Client: My target is a Staphylococcal protein with this sequence: MIQLMKTYIERFLKQCYQQGLYQYLTSLDLKLQSINDTMCYIQRKKSQAQLMIDRRMLELENKYISLMDEYHIDQASNIYDATMASLKEELNKIESEYAQLESYYSQLDADKAYTKCECHLLRTLVNAY

The starting design is an 87-residue minibinder: SLAEIKFNLREKLKQFDVDGYAQFIGEELEDNPDSPNLPKQIAAVAKALPYLSKEQQAEIVDLIAEKFGPEGEKFAELIRKELEKLN

Computed backbone of the complex, before any changes:
Amino acid sequence: MIQLMKTYIERFLKQCYQQGLYQYLTSLDLKLQSINDTMCYIQRKKSQAQLMIDRRMLELENKYISLMDEYHIDQASNIYDATMASLKEELNKIESEYAQLESYYSQLDADKAYTKCECHLLRTLVNAY
Amino acid sequence: SLAEIKFNLREKLKQFDVDGYAQFIGEELEDNPDSPNLPKQIAAVAKALPYLSKEQQAEIVDLIAEKFGPEGEKFAELIRKELEKLN
């Protein structure tokens, strides 16, 4: 511990290193805000995609209801619905993108916490001594 | 001289504001105490503590528990667990 602190103090007598940590913290704050803004936008896209899926499901149900008295319904065309498949694929991509951003946000937030601790420790040691 | 350098380092370590650092850590963790990211934030805090002596680390953790009520006791316990992993 004392050897590590001695080496650390010697490195951190140089004010430019501490200034570099502050600049890094600022860049992390901006990146975290940008990721959060993107996640909010993606949530709105997810809601819209889900609404479109719900609407398509209602359209298909209404089609089946209007044809209920006939045994001649073309089940092949109703089973294979390219529009529904495309909508579900889009929703899966949106959810995957959100999960990746959430994971990245979590990693940067932890790095920010560590960097804040290091910066505070260095400032306290330098200014107090 | 080497002896003079060691003495100056020990004097600076005696003057380190453990109370202020404990307050800082507690405030950072208190911002979102129920965050799903809390375990990673605790690990980050614990990773930074070994720059200080083990006595100072223990004192800081105890002060967090004292200063921040039941949430502080939760943070302190989590930090202690992470420090054990680092040993």
């Amino acid at each position: 511990m004392i050897q590590l602190m001695k080496t650390y103090i010697e490195r951190f007598l140089k004010q430019c290193y501490q200034q570099g940590l502050y600049q890094y913290l600022t860049s992390l704050d901006l990146k975290l805000q940008s990721i959060n803004d993107t996640m909010c936008y993606i949530q709105r896209k997810k809601s819209q995609a889900q609404l479109m899926i719900d609407r398509r499901m209602l359209e298909l149900e209404n089609k089946y209801i209007s044809l209920m008295d006939e045994y001649h319904i073309d089940q092949a065309s109703n089973i294979y619905d390219a529009t529904m498949a495309s909508l579900k694929e889009e929703l899966n991509k949106i959810e995957s993108e959100y999960a990746q951003l959430e994971s990245y946000y979590s990693q940067l937030d932890a790095d920010k916490a560590y960097t804040k601790c290091e910066c505070h420790l260095l400032r306290t040691l330098v200014n107090a001594y | 001289s080497l002896a003079e350098i060691k003495f100056n380092l020990r004097e600076k370590l005696k003057q380190f504001d453990v109370d202020g650092y404990a307050q800082f850590i507690g405030e950072e963790l208190e911002d979102n105490p129920d965050s799903p990211n809390l375990p990673k934030q605790i690990a980050a805090v614990a990773k930074a503590l070994p720059y200080l002596s083990k006595e100072q680390q223990a004192e800081i953790v105890d002060l967090i528990a004292e200063k921040f009520g039941p949430e502080g006791e939760k943070f302190a316990e989590l930090i202690r667990k992470e420090l054990e992993k680092l040993n």

How does it sit on the target?

Consultant: All structures and outcomes here are computed predictions, not assay results. The binder lies along a target helix. From binder helix 3, N37, K40 and Q41 hydrogen-bond with the target's S106/D109 patch, while A44, K47, A48 and Y51 gather around target Y114. From helix 2, Y21 and F24 cover the area around target H120, and E28 forms a salt bridge with target K116. Binder K12 and F16 reach toward the target's C-terminal end. Each trial is compared with the best design so far, the reference.

Client: Would Y51F, in binder helix 3, disrupt binding?

Consultant: Yes, predicted binding is worse, so the reference stays. Y51 hydrogen-bonds to target Y114 and rests against target L121. Phenylalanine keeps the ring but lacks the hydroxyl, and the variant has no reliable pose. The lost hydrogen bond is a plausible cause.

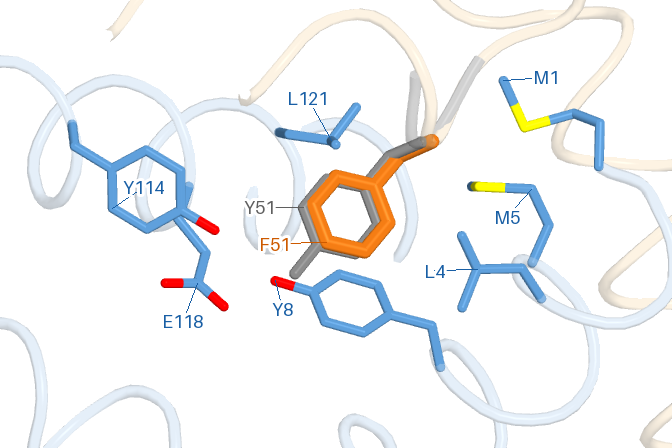
Y51F laid onto the reference pose near target Y114 and L121, with the old side chain gray, the new one orange and target residues blue. In every panel, a dashed line is a polar contact in that particular model; the description keeps to bonds found in a majority of the models.

Client: Is L9N, in helix 1, an improvement over the reference?

Consultant: Yes, a predicted improvement, and it becomes the reference. Leucine has no lasting target contact, whereas asparagine hydrogen-bonds to target Y17 and lies against Y17 and L125. Its amide may give helix 1 a polar anchor, though the pose also shifts.

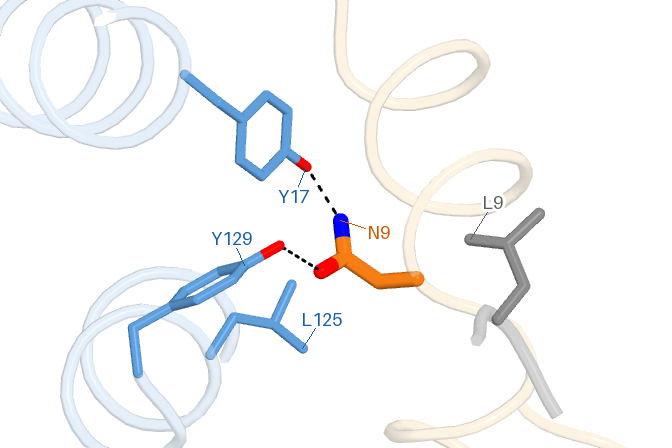
L9N with the old binder laid onto the new pose, near target Y17, L125 and Y129.

Client: What affinity change is expected for K47R, in helix 3?

Consultant: None to speak of, so the reference keeps lysine. Both side chains are long and positively charged, and both lean on target Y114.

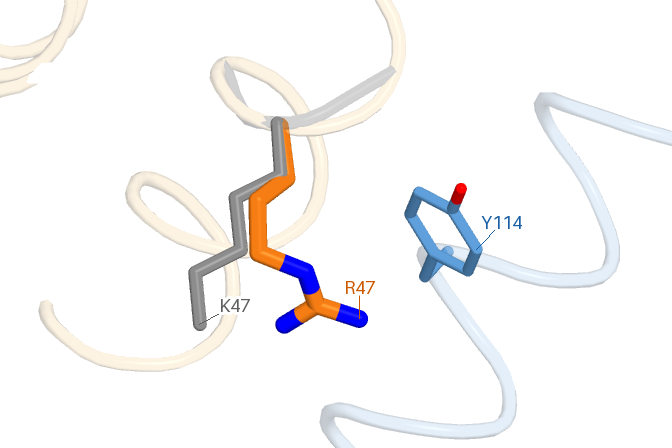
K47R beside target Y114, with the old binder laid onto the new pose.

Client: Is binding better after E28H, in helix 2, or not?

Consultant: Not better; it is predicted to be unchanged, and E28 stays. Histidine trades the salt bridge with target K116 for contact with target A113. Elsewhere, hydrogen bonds to target S106 are lost and binder N9 gains one to target K14, so the changes may offset one another.

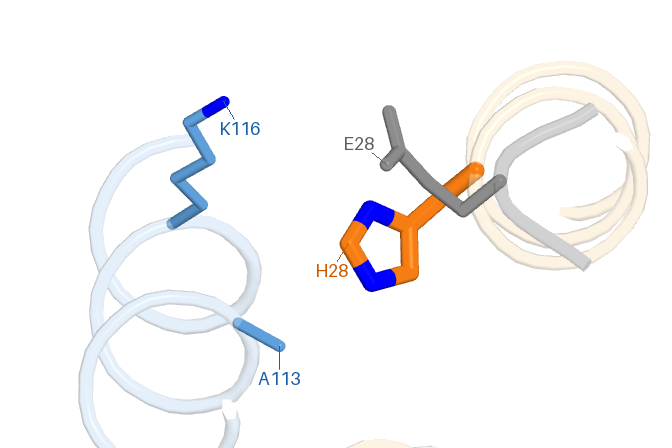
E28H with target A113 and K116.

Client: Would you expect K40N, in helix 3, to destabilise the complex?

Consultant: No, predicted stability stays about the same, and the reference stands. Lysine hydrogen-bonds to target S106, while the shorter asparagine only grazes S106 and A110. That bond seems dispensable, although binder N9 again gains one to target K14.

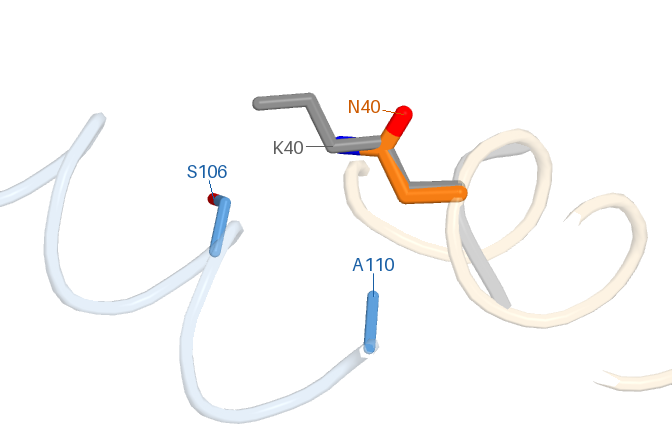
K40N near target S106 and A110, with the old binder laid onto the new pose.

Client: Is Y21I, in helix 2, likely to gain or lose affinity?

Consultant: It is predicted to lose a great deal, so Y21 stays. In the reference, its ring covers target C117 and H120. Isoleucine yields no dependable pose, perhaps because a short, branched side chain cannot span that surface.

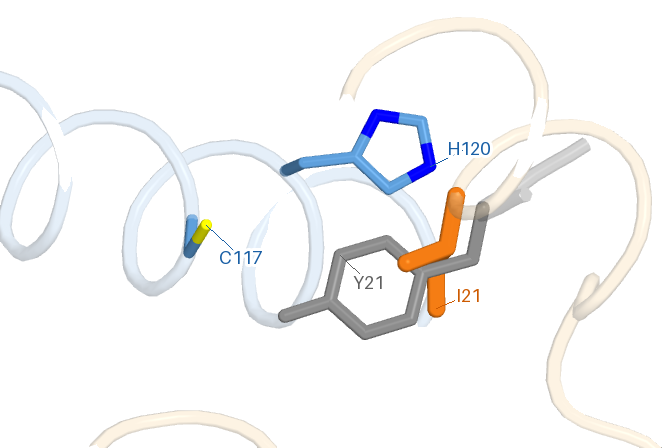
Y21I laid onto the reference pose beside target C117 and H120.

Client: Would F24Y, also in helix 2, disrupt binding?

Consultant: Yes, predicted binding is severely disrupted, and F24 is kept. It nestles against target K116, C117 and H120, while the variant cannot be placed with confidence. Tyrosine adds only a hydroxyl, suggesting that the site lacks either room or a polar partner for it.

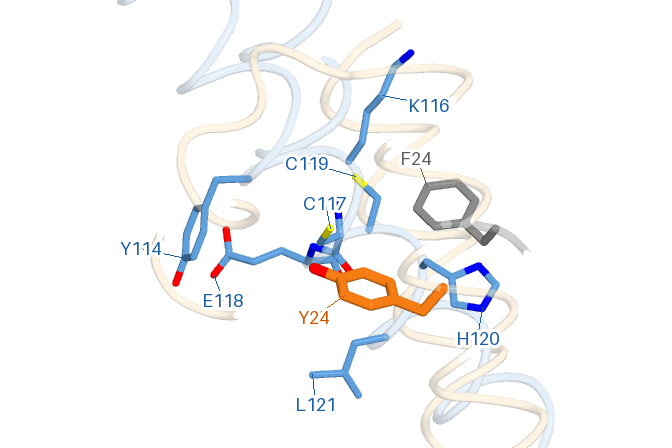
F24Y laid onto the reference pose near target K116, C117 and H120.

Client: Does A44L, in helix 3, improve on the reference?

Consultant: No, it's a large predicted step backward, and alanine stays. Its methyl group fits against target A110, A113 and Y114. Leucine gives no convincing pose, probably because it is too bulky where the helices approach so closely.

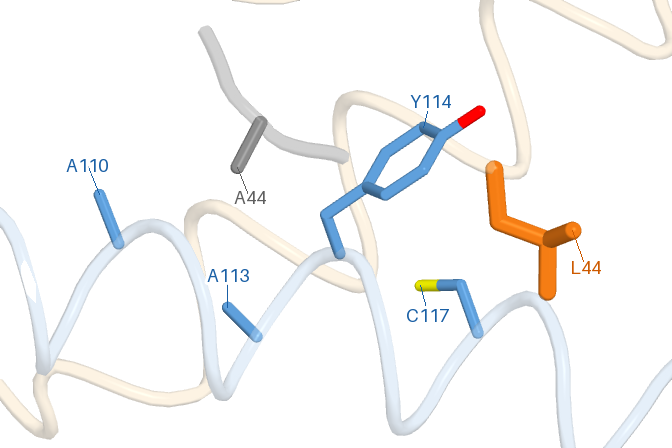
A44L laid onto the reference pose among target A110, A113, Y114 and C117.

Client: What is the expected affinity change for K47I?

Consultant: A large decrease, so the reference is unchanged. Lysine lies along target Y114, and with isoleucine the binding pose is uncertain. Since arginine is tolerated, this helix 3 position may need length, positive charge or both.

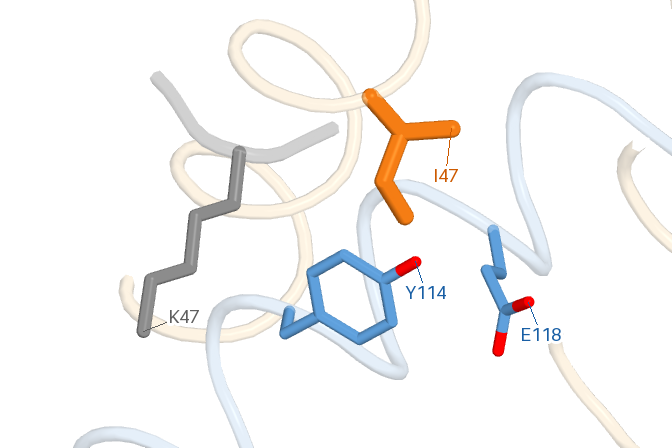
K47I laid onto the reference pose near target Y114 and E118.

Client: Is binding better after K6F, in helix 1?

Consultant: Better, yes, by prediction, and this is the new reference. Lysine has no consistent partner, but phenylalanine meets target L121, L122 and L125. Covering those leucines with a nonpolar ring probably explains the gain. Binder L2 also picks up target Y24, while binder L13 loses target L125.

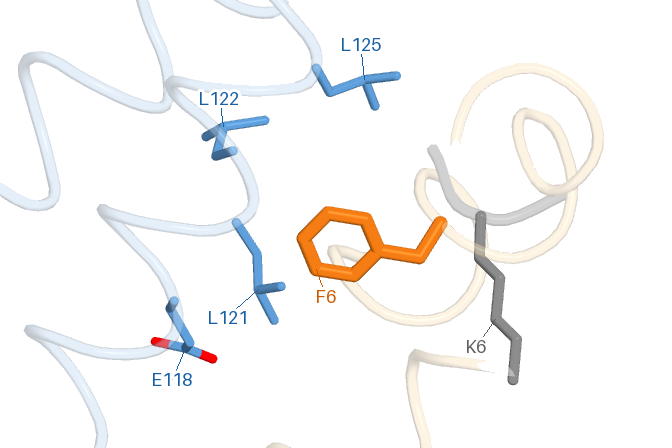
K6F with target E118, L121, L122 and L125.

Client: Would F16L, in the loop after helix 1, together with K47R destabilise the complex?

Consultant: No, the modelled complex is stabilised, and both substitutions enter the reference. Each position keeps its target partners: L121 and T124 for residue 16, Y114 for residue 47. Binder F6, K12 and L13 gain contacts with target E118, A128 and L121 respectively, while some others lapse. The smaller leucine may let helix 1 settle differently, but this trial alone cannot divide the credit.

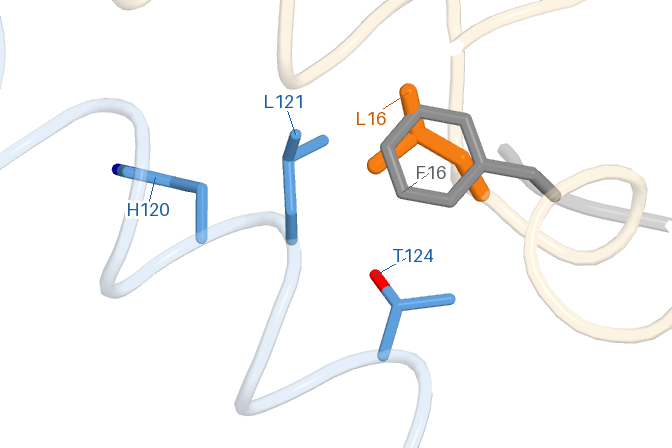
F16L with target H120, L121 and T124.

Client: Is K40H with R47W, both in helix 3, likely to gain or lose affinity?

Consultant: A heavy loss is predicted, and neither is kept. Binder K40 only skims the area around target S106, while R47 rests on target Y114. The pair gives no trustworthy pose. Replacing arginine with a bulky neutral ring is my suspect, but histidine could contribute.

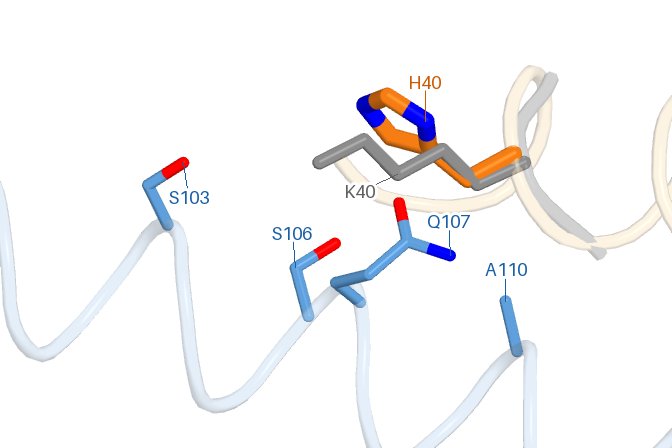
K40H laid onto the reference pose near target S103, S106, Q107 and A110.

Client: Would N9W in helix 1 plus Q41L in helix 3 disrupt binding?

Consultant: Yes, badly, according to the prediction, so both are dropped. In the reference, N9 hydrogen-bonds to target Y17 and Y129, and Q41 to the side chain and backbone of target D109. No clear pose emerges for the variant. Losing either amide, or adding tryptophan's bulk, could be responsible.

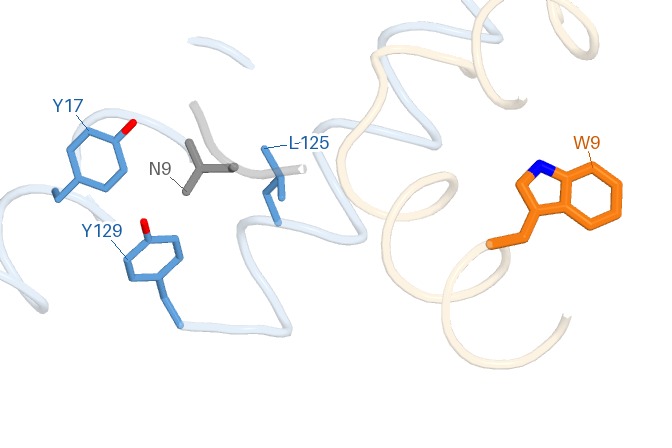
N9W laid onto the reference pose among target Y17, L125 and Y129.

Client: Is reverting with R47K an improvement?

Consultant: No, predicted binding is on par, and R47 stays. Either residue contacts target Y114. Because this variant retains L16, it points to F16L as the source of the earlier paired gain.

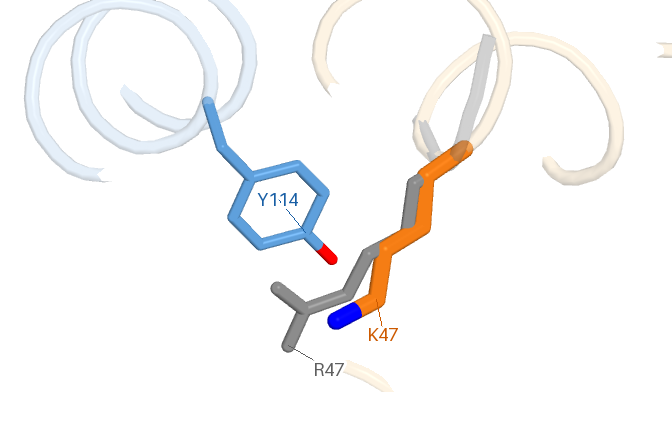
R47K beside target Y114.

Client: What affinity change is expected for K12H in helix 1 with E28L in helix 2?

Consultant: Essentially none, and neither is carried forward. Histidine keeps lysine's contacts with target A128 and Y129. Leucine replaces the salt bridge with packing against target A113 and K116. Elsewhere, binder Y21 and V45 lose target C117, and hydrogen bonds to the target backbone rearrange. Again, the salt bridge looks replaceable.

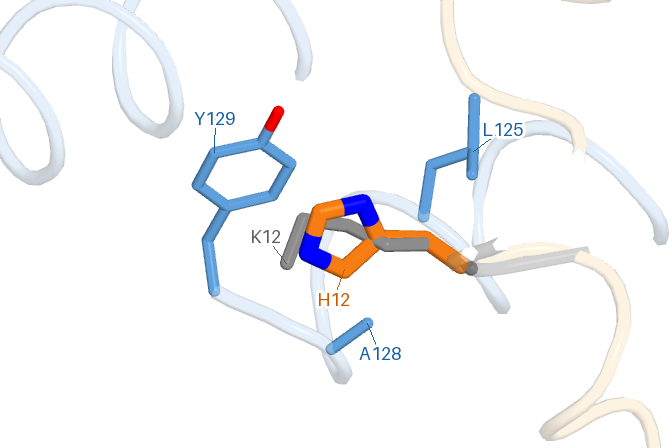
K12H with target L125, A128 and Y129.

Client: Is binding better after I5M in helix 1 and N32M in the loop before helix 3?

Consultant: No, it's predicted to be much worse, so the reference holds. I5 sits against target L21 and Y24, whereas N32 only brushes target D109. The variant has no well-defined pose. Flexible methionine may fit less snugly than isoleucine, but neither substitution is tested alone.

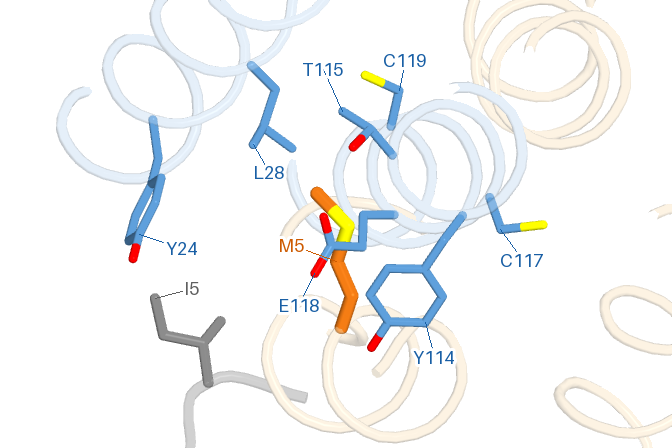
I5M laid onto the reference pose, with target residues including Y24 and L28.

Client: Would you expect S1I, at the binder's N-terminus, to destabilise the complex?

Consultant: No, computed stability is about the same, and serine stays. Both residues make only glancing contact with target Y24, so the added nonpolar surface probably buries little. Binder Y21 loses contact with target L121 at no evident cost.

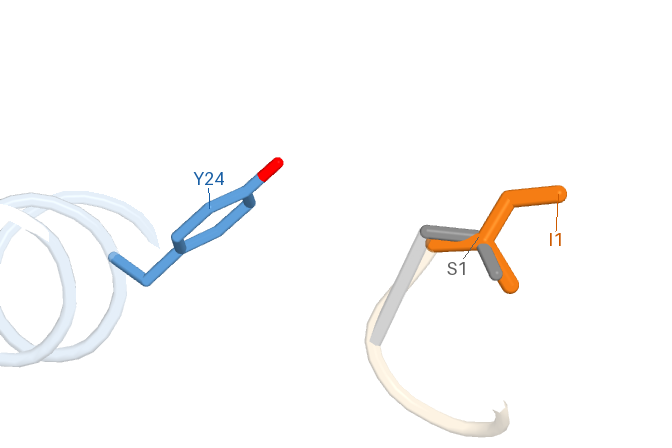
S1I near target Y24.

Client: Is R47M likely to gain or lose affinity?

Consultant: It is predicted to lose substantially, so R47 remains. Arginine lies against target Y114, while methionine leaves the pose unresolved. Methionine is long and flexible but neutral, which suggests that charge matters here, although the contacts show no salt bridge to explain it.

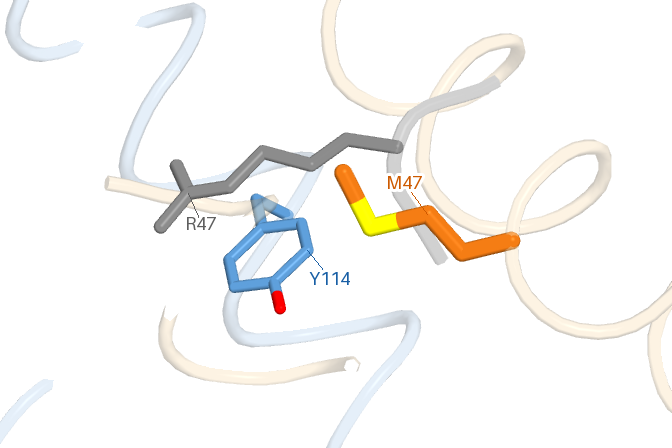
R47M laid onto the reference pose beside target Y114.

Client: Which design is best overall?

Consultant: The one carrying K6F, L9N, F16L and K47R: SLAEIFFNNREKLKQLDVDGYAQFIGEELEDNPDSPNLPKQIAAVARALPYLSKEQQAEIVDLIAEKFGPEGEKFAELIRKELEKLN

Its predicted binding is far better than the starting design's, and its interface is modelled with confidence.

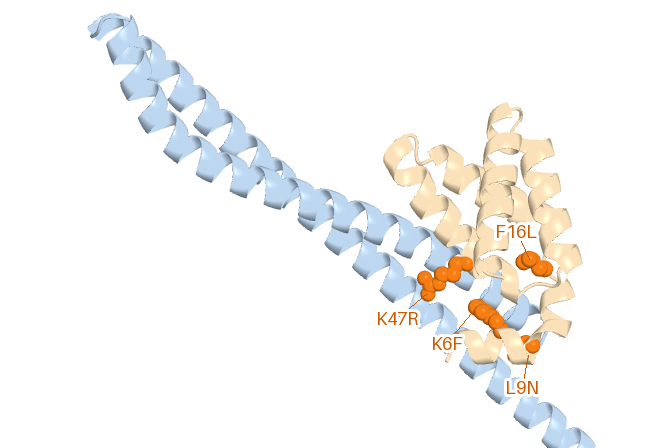
The whole final complex, with the target pale blue, the binder pale orange and side chains that differ from the start as orange spheres.

Client: So what does this target want from a binder?

Consultant: Around binder helix 1, the predictions favor phenylalanine at 6 for the target's leucine patch, a small amide at 9 for target Y17 and Y129, and leucine over phenylalanine at 16. In helix 2, they favor the rings of Y21 and F24 against target C117 and H120. In helix 3, they favor a small residue at 44, lysine or arginine at 47, and tyrosine at 51, though its hydrogen bond is absent from the final model. Binder I5 and Q41 look worth keeping, but that evidence comes from paired substitutions.

Binder positions 1, 12, 28 and 40 appear to allow some variation. The predictions argue against isoleucine at 21, a hydroxyl at 24, bulk at 44 and a neutral, hydrophobic side chain at 47.